The target is the bacterial large ribosomal subunit protein uL18: MVSKVSVTRRAGRVRRKLKAVATERPRLSVYRSSKHIYAQVIDDVKGHTLAAASSLDKDLREKLKTGADVDAAGVVGKLIAERAKKAGIDKVVFDRGPYIYHGRVKALADAAREGGLEF

The starting design is a 90-residue minibinder: GDDEIIAEVRRRLRELRAELGDIVRTSRSVAELQRRFEAFEDKVEEAFELYLSLPEERQAEIFDEAYGLLRLMLAGFHRRGKELEALEAQ

Predicted complex (target, then binder):
């Protein structure tokens, strides 16, 4: 799990990330494999990831039957919203990538909205 | 210990980045690209399992390096897939 450490690495890094967010909205990006789903909130200006969550995260992996279904996508979406919020990020641009907006991708996005991300 | 795990994760990430470049450049069809990406994803997930076994403080040391690979994978698959689709339509 990369929640607390990745979201709030050191105080100086948190301050830099908040400043970068103020210049443009970060991007909520989804990678979907056959076995897992990954979410990242990316600062395209600085070219690095501000928060991340996946169905491989230790705490989620122990609770999930599989990383490949709609339920796993929903749990990951809720987790990325929590981690983004801790990093001071409320508003993102959703990037569904090369995927159709349905199934796992939609479930992740819906859960992220329910968790407080605006897009 | 954790230092050896970090070194191994970074070695795997470097090798995976090189393999990603090879897959993107040398795949000659959408079907080949998809097949090679599926096999490649298994290796990526094995590396992530090792990475995620680290304590959270140690994960932070290489966080962007790890998730940077996923950013490159998405971009590479999308760009090359579109190129190959266009070639196959000719």
């Amino acid at each position: 799990m990369v929640s607390k450490v990745s979201v709030t690495r050191r105080a100086g890094r948190v301050r830099r990330k908040l400043k970068a967010v103020a210049t443009e909205r970060p991007r909520l990006s989804v990678y979907r494999s056959s076995k897992h789903i990954y979410a990242q909130v990316i600062d395209d200006v600085k070219g690095h990831t501000l928060a991340a969550a996946s169905s491989l995260d230790k705490d989620l992996r122990e609770k999930l039957k599989t990383g490949a279904d709609v339920d796993a996508a929903g749990v990951v979406g809720k987790l990325i919203a929590e981690r983004a919020k801790k990093a001071g990020i409320d508003k993102v641009v959703f990037d569904r990538g090369p995927y159709i907006y349905h199934g796992r991708v939609k479930a992740l996005a819906d859960a992220a909205r329910e968790g407080g991300l605006e897009f | 210990g954790d230092d050896e795990i970090i070194a191994e994760v970074r070695r795997r990430l470097r090798e995976l980045r090189a393999e990603l470049g090879d897959i993107v450049r040398t795949s000659r069809s959408v079907a080949e690209l998809q097949r090679r990406f599926e096999a490649f994803e298994d290796k990526v997930e094995e590396a992530f399992e090792l990475y995620l076994s680290l304590p959270e403080e140690r994960q932070a040391e290489i966080f962007d390096e790890a998730y940077g690979l996923l950013r490159l994978m998405l971009a590479g698959f999308h760009r090359r897939g579109k190129e190959l689709e266009a070639l196959e339509a000719q």

The site is a face of the target's β-sheet, including Tyr31, Tyr38, Gln40, Thr49 and Ala52, bordered by loops carrying Lys35, Leu56 and Pro98. The binder covers it with its second and third helices. Each round mutates the parent sequence, meaning the best binder so far. All structures and effects on binding are a prediction model's presumably reasonable guesses, not measurements.

Problem: Could you kindly advise me whether Glu49→Arg weakens or strengthens the binder's grip?

Solution: Weakens it, by prediction. On helix 2, Glu49 only grazes the target's Leu56 and Arg61. Arginine rests against Leu56 but brings its positive charge close to Arg61, and that repulsion may outweigh the packing.

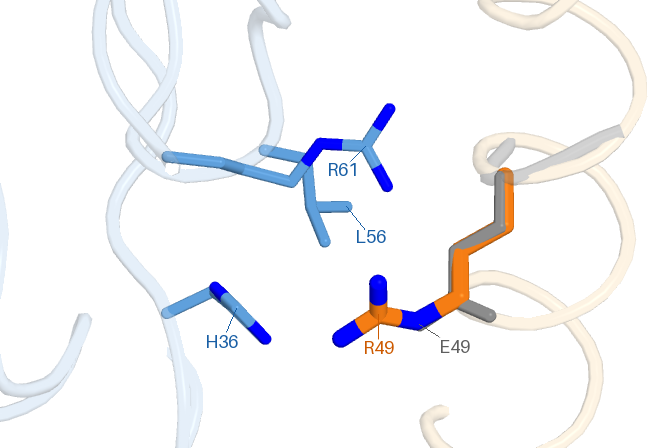
Glu49→Arg, with the old side chain gray, the new one orange, and target His36, Leu56 and Arg61 blue. Only one of the repeated predictions is pictured each time, with dashes for its possible hydrogen bonds; the text goes by what most predictions agree on, which may be fewer bonds.

Problem: Is Asp42→Glu with Glu45→Thr a gain or a loss for binding?

Solution: A large predicted loss. On helix 2, position 42 gives up its salt bridge to target Lys35. Glu45 hydrogen-bonds to target Ser33 and Tyr38 and lies against His36 and Leu56, whereas the short, branched threonine scarcely reaches this surface.

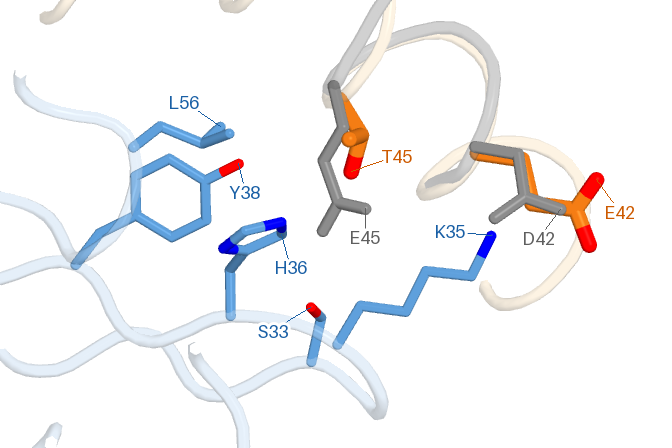
Asp42→Glu and Glu45→Thr beside target Ser33, Lys35, His36, Tyr38 and Leu56.

Problem: What is the expected outcome of Glu49→Lys with Tyr67→Phe?

Solution: Probably improved binding, and both enter the parent sequence. Lys49 settles against target Leu56, apparently without arginine's close approach of like charges. On helix 3, Phe67 keeps tyrosine's contacts with target Gln40, Thr49 and Ala52, including the hydrogen bond from its own backbone to Gln40, so the hydroxyl seems dispensable. Neither mutation can take sole credit.

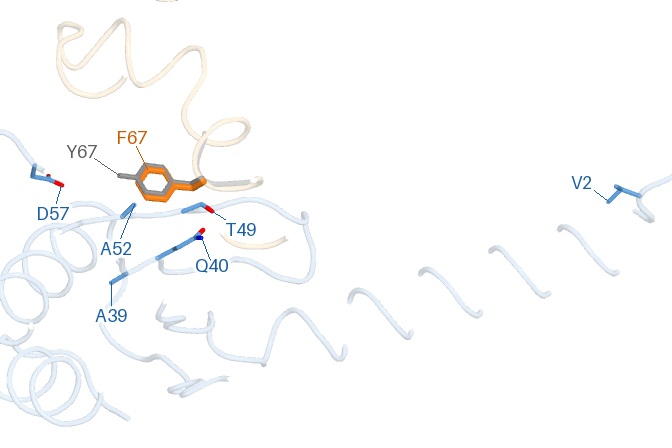
Tyr67→Phe beside target Gln40, Thr49 and Ala52.

Problem: Does Phe37→Trp with Leu70→Lys weaken or strengthen the grip?

Solution: Weakens it greatly in the model. Trp37 gains a hydrogen bond to target Tyr31, and Lys70 gains one to Tyr38. However, Leu70 lies against both rings and lysine against only Tyr38, while binder Glu41 and Phe48 lose their packing on these tyrosines. The new bonds probably cannot repay the cost of placing a charge in a hydrophobic patch.

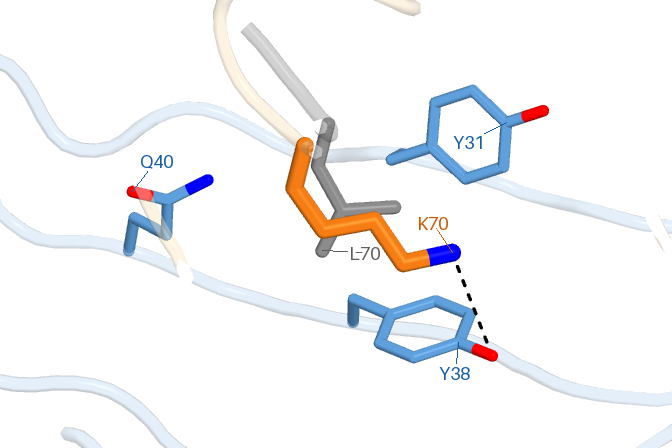
Leu70→Lys beside target Tyr31, Tyr38 and Gln40.

Problem: In your view, is Phe37→Lys with Leu52→Thr a gain or a loss?

Solution: A predicted gain, and both are carried forward. Position 37 merely brushes target Tyr31 either way. Where Leu52 simply leans on target Leu56, threonine also hydrogen-bonds to that residue's backbone and touches Asp57. A small hydroxyl-bearing side chain plausibly suits this loop, though it is not tested alone.

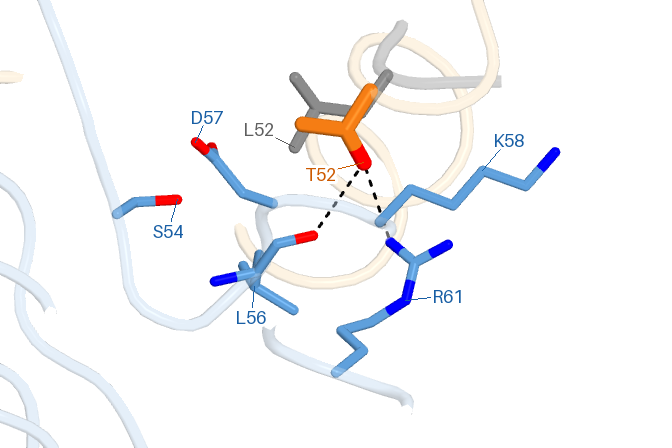
Leu52→Thr beside target Leu56 and Asp57.

Problem: What is the expected outcome of Ser29→Thr with Lys82→Ala?

Solution: Probably unchanged binding, so the parent sequence stays. Neither position 29, in a loop, nor position 82, on helix 3, makes lasting contact with the target before or after.

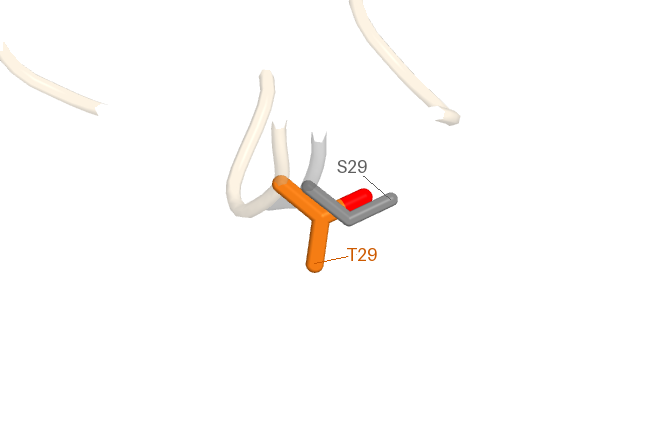
Ser29→Thr, with no target residue near enough to draw.

Problem: Could you advise me whether Phe63→Ile weakens or strengthens the grip?

Solution: Strengthens it, by prediction, and Ile63 joins the parent sequence. Phe63, on helix 3, only skims target Thr49 and Leu50, while isoleucine nestles against Thr49 and Ala52. The compact, branched side chain seems to fit this strand more closely.

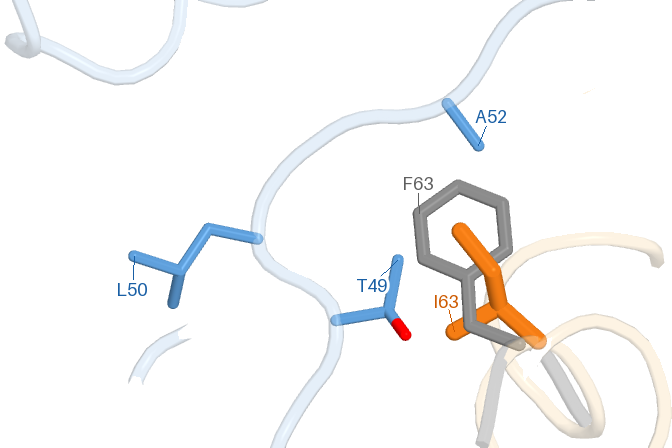
Phe63→Ile beside target Thr49, Leu50 and Ala52.

Problem: Is Asp42→Glu with Glu45→Leu a gain or a loss?

Solution: Seemingly a wash, as modelled. Glu42 keeps the salt bridge to target Lys35. Leu45 forfeits a hydrogen bond to target His36 but still covers His36 and Leu56. Since Glu42 is tolerated here, threonine looks the likelier cause of the second round's loss.

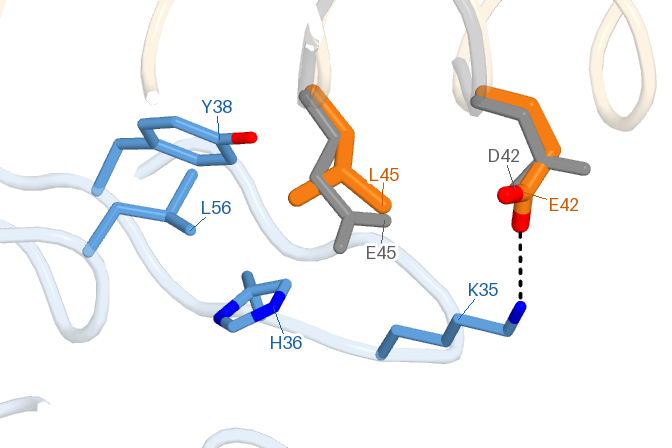
Asp42→Glu and Glu45→Leu beside target Lys35, His36 and Leu56.

Problem: What is the expected outcome of Leu33→Phe with Phe67→Trp?

Solution: Probably unchanged binding. Position 33 stays off the interface. Trp67 retains phenylalanine's contacts and spreads onto target Tyr38, Ala39, Ala53 and Ser54, but binder Ile63 loses touch with target Ala52, which may cancel any benefit.

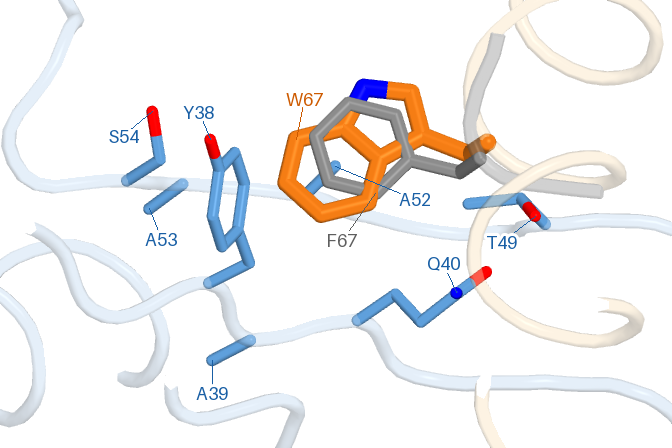
Phe67→Trp beside target Tyr38, Gln40, Ala52 and Ser54.

Problem: Does Glu45→Trp with Leu70→Phe weaken or strengthen the grip?

Solution: Weakens it in the model. Both positions keep their target partners, His36 and Leu56 for 45 and the two tyrosines for 70. Elsewhere, binder Phe67 parts from target Thr49, and binder Arg71 from target Gln40. The added bulk may nudge helix 3 out of place.

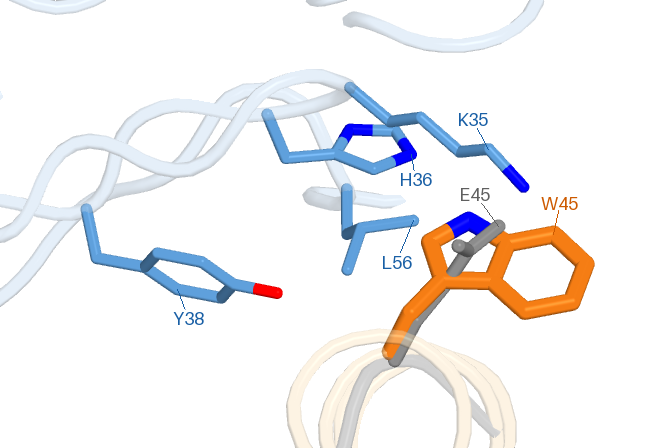
Glu45→Trp beside target Lys35, His36, Tyr38 and Leu56.

Problem: Would you kindly tell me whether Lys49→Thr with Phe67→His is a gain or a loss?

Solution: Neither, by prediction. Threonine hardly reaches target Leu56 and Arg61, where lysine rests, and binder Glu56 ends up near the like-charged target Asp59. Histidine preserves phenylalanine's packing and backbone hydrogen bond, suggesting that a smaller, more polar ring can serve.

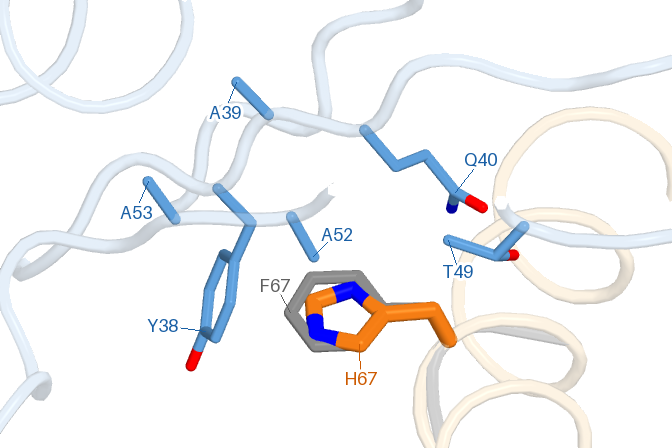
Phe67→His beside target Gln40, Thr49 and Ala52.

Problem: What is the expected outcome of Phe48→Trp?

Solution: Probably unchanged binding. Either ring reaches from helix 2 to target Tyr38. Tryptophan also meets target Leu56, to no evident advantage.

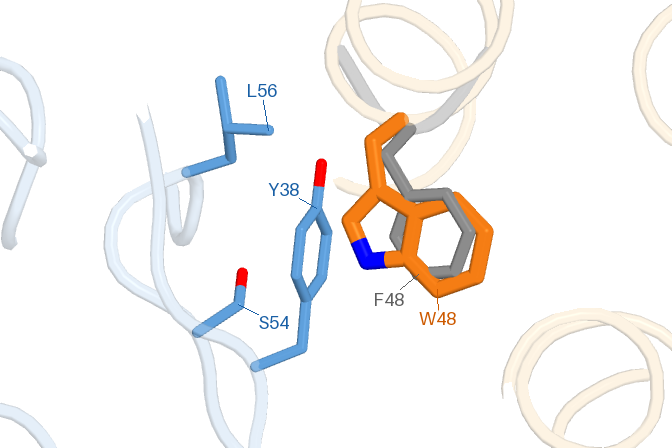
Phe48→Trp beside target Tyr38, Ser54 and Leu56.

Problem: Does Ile63→Val with Phe67→Arg weaken or strengthen the grip?

Solution: Weakens it sharply, as computed. The shorter valine holds target Thr49 but misses Ala52. Arginine touches the same residues as phenylalanine, yet the backbone hydrogen bond to target Gln40 disappears. A flexible, charged chain probably replaces a flat ring poorly here, although either mutation may contribute.

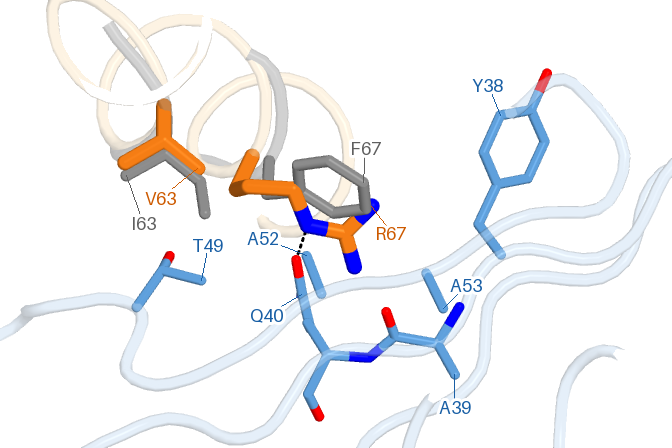
Ile63→Val and Phe67→Arg beside target Gln40, Thr49 and Ala52.

Problem: Is Glu45→Asp with Phe67→Tyr a gain or a loss?

Solution: A predicted wash. Asp45 hydrogen-bonds to target Ser33 and Tyr38 instead of His36, while still lying against His36 and Leu56. Tyr67 keeps the ring's contacts and adds target Tyr38, as binder Ile63 slips off target Ala52. These exchanges appear to balance.

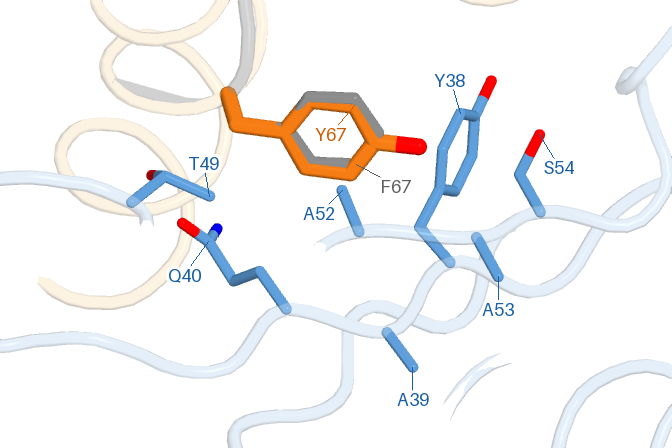
Phe67→Tyr beside target Tyr38, Gln40, Thr49 and Ala52.

Problem: What is the expected outcome of Thr52→Asn?

Solution: Probably unchanged binding. Asparagine drops threonine's contact with target Asp57 but keeps the hydrogen bond to the Leu56 backbone, which suggests that this bond matters more.

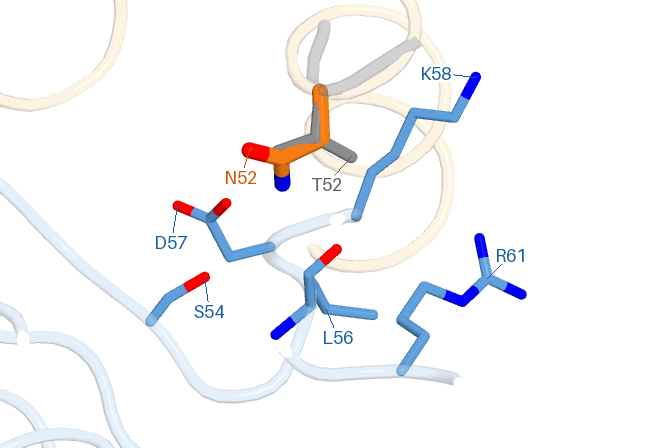
Thr52→Asn beside target Leu56 and Asp57.

Problem: Could you advise me whether Asp64→Tyr with Phe67→Ile weakens or strengthens the grip?

Solution: Weakens it, by prediction. Tyr64 touches target His48 and Thr49 but lacks aspartate's hydrogen bonds to them. Ile67 keeps the packing without the backbone bond to target Gln40. Binder Arg71 trades its bonds to target Gln40 and Thr49 for a salt bridge to Asp44, close to the like-charged Arg27. Losing this hydrogen-bond network is the likely cost.

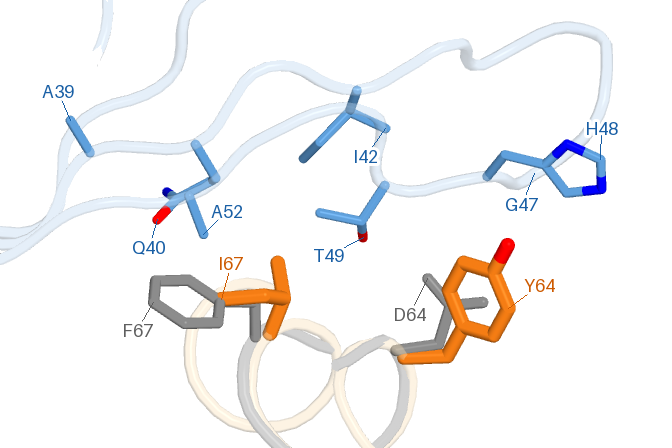
Asp64→Tyr and Phe67→Ile beside target Gln40, His48 and Thr49.

Problem: In your view, is Ile63→Tyr with Phe67→Tyr a gain or a loss?

Solution: Seemingly neither, in the model. Tyr63 extends isoleucine's contacts to target Leu50 and Ala51, while Tyr67 leaves target Thr49 but stays bonded to Gln40. A ring at 63 thus seems acceptable when it lies well along the strand.

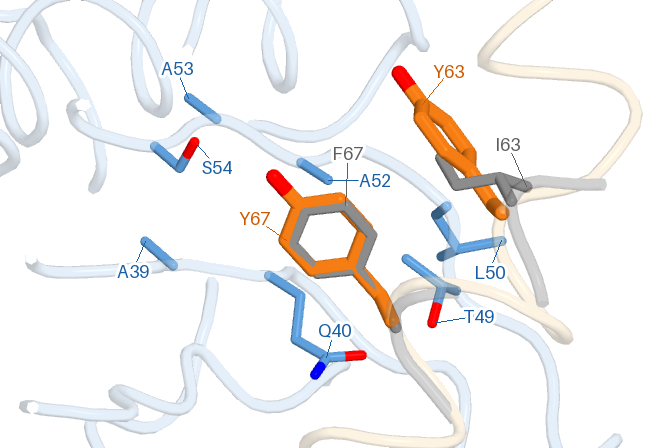
Ile63→Tyr and Phe67→Tyr beside target Gln40, Thr49, Leu50 and Ala52.

Problem: What is the expected outcome of Glu45→Asp with Asp64→Asn?

Solution: Probably unchanged binding. Asp45 again switches its hydrogen bonding to target Ser33 and Tyr38, this time letting go of Leu56. Asn64 loses the bond to target His48 but keeps the one to the Thr49 backbone, so a charge at 64 appears unnecessary.

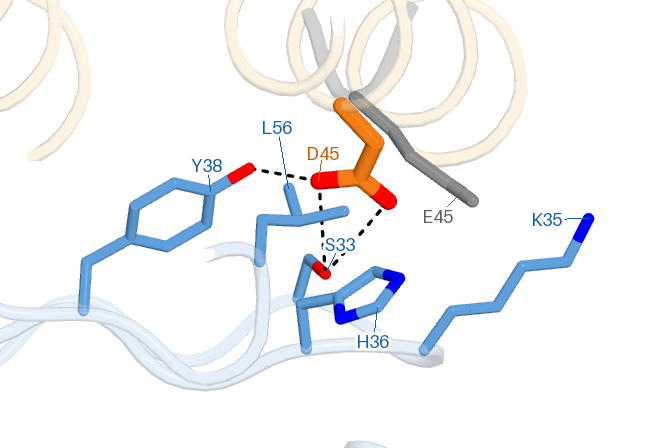
Glu45→Asp beside target Ser33, His36 and Tyr38, with the old binder laid onto the new pose.

The best design carries Phe37→Lys, Glu49→Lys, Leu52→Thr, Phe63→Ile and Tyr67→Phe. Its interface is modelled with confidence, and it is predicted to bind far better than the start.

Its sequence is: GDDEIIAEVRRRLRELRAELGDIVRTSRSVAELQRRKEAFEDKVEEAFKLYTSLPEERQAEIIDEAFGLLRLMLAGFHRRGKELEALEAQ

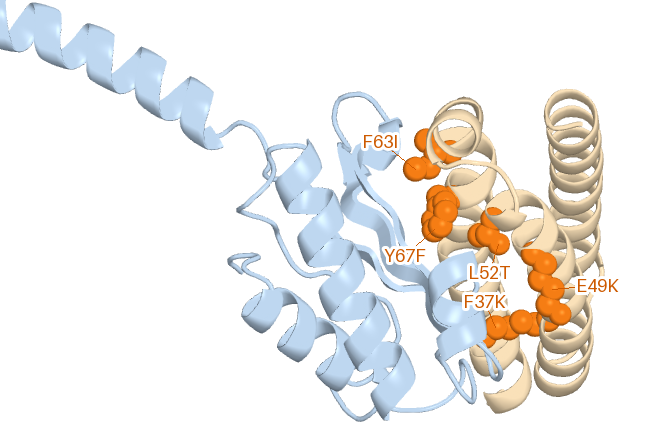
The final complex, with the target pale blue, the binder pale orange, and side chains that differ from the start as orange spheres.

On binder helix 3, the predictions favor a snug side chain such as isoleucine at 63, aspartate or asparagine at 64, and an aromatic ring at 67 with its backbone bonded to target Gln40. Binder Leu70, Met73 and Leu74 give the target's tyrosines hydrophobic cover, and Arg71 hydrogen-bonds to the sheet.

On helix 2, they favor an acid at 42 for target Lys35, glutamate, aspartate or leucine at 45 against target His36, and a ring at 48 on target Tyr38. Threonine or asparagine at 52 bonds to the backbone of target Leu56, while binder Glu41 bonds to target Tyr31.

They disfavor arginine at 49. On the less certain evidence of paired mutations, they also argue against threonine at 45, lysine at 70, tyrosine at 64, arginine or isoleucine at 67, and enlarging 45 and 70 together.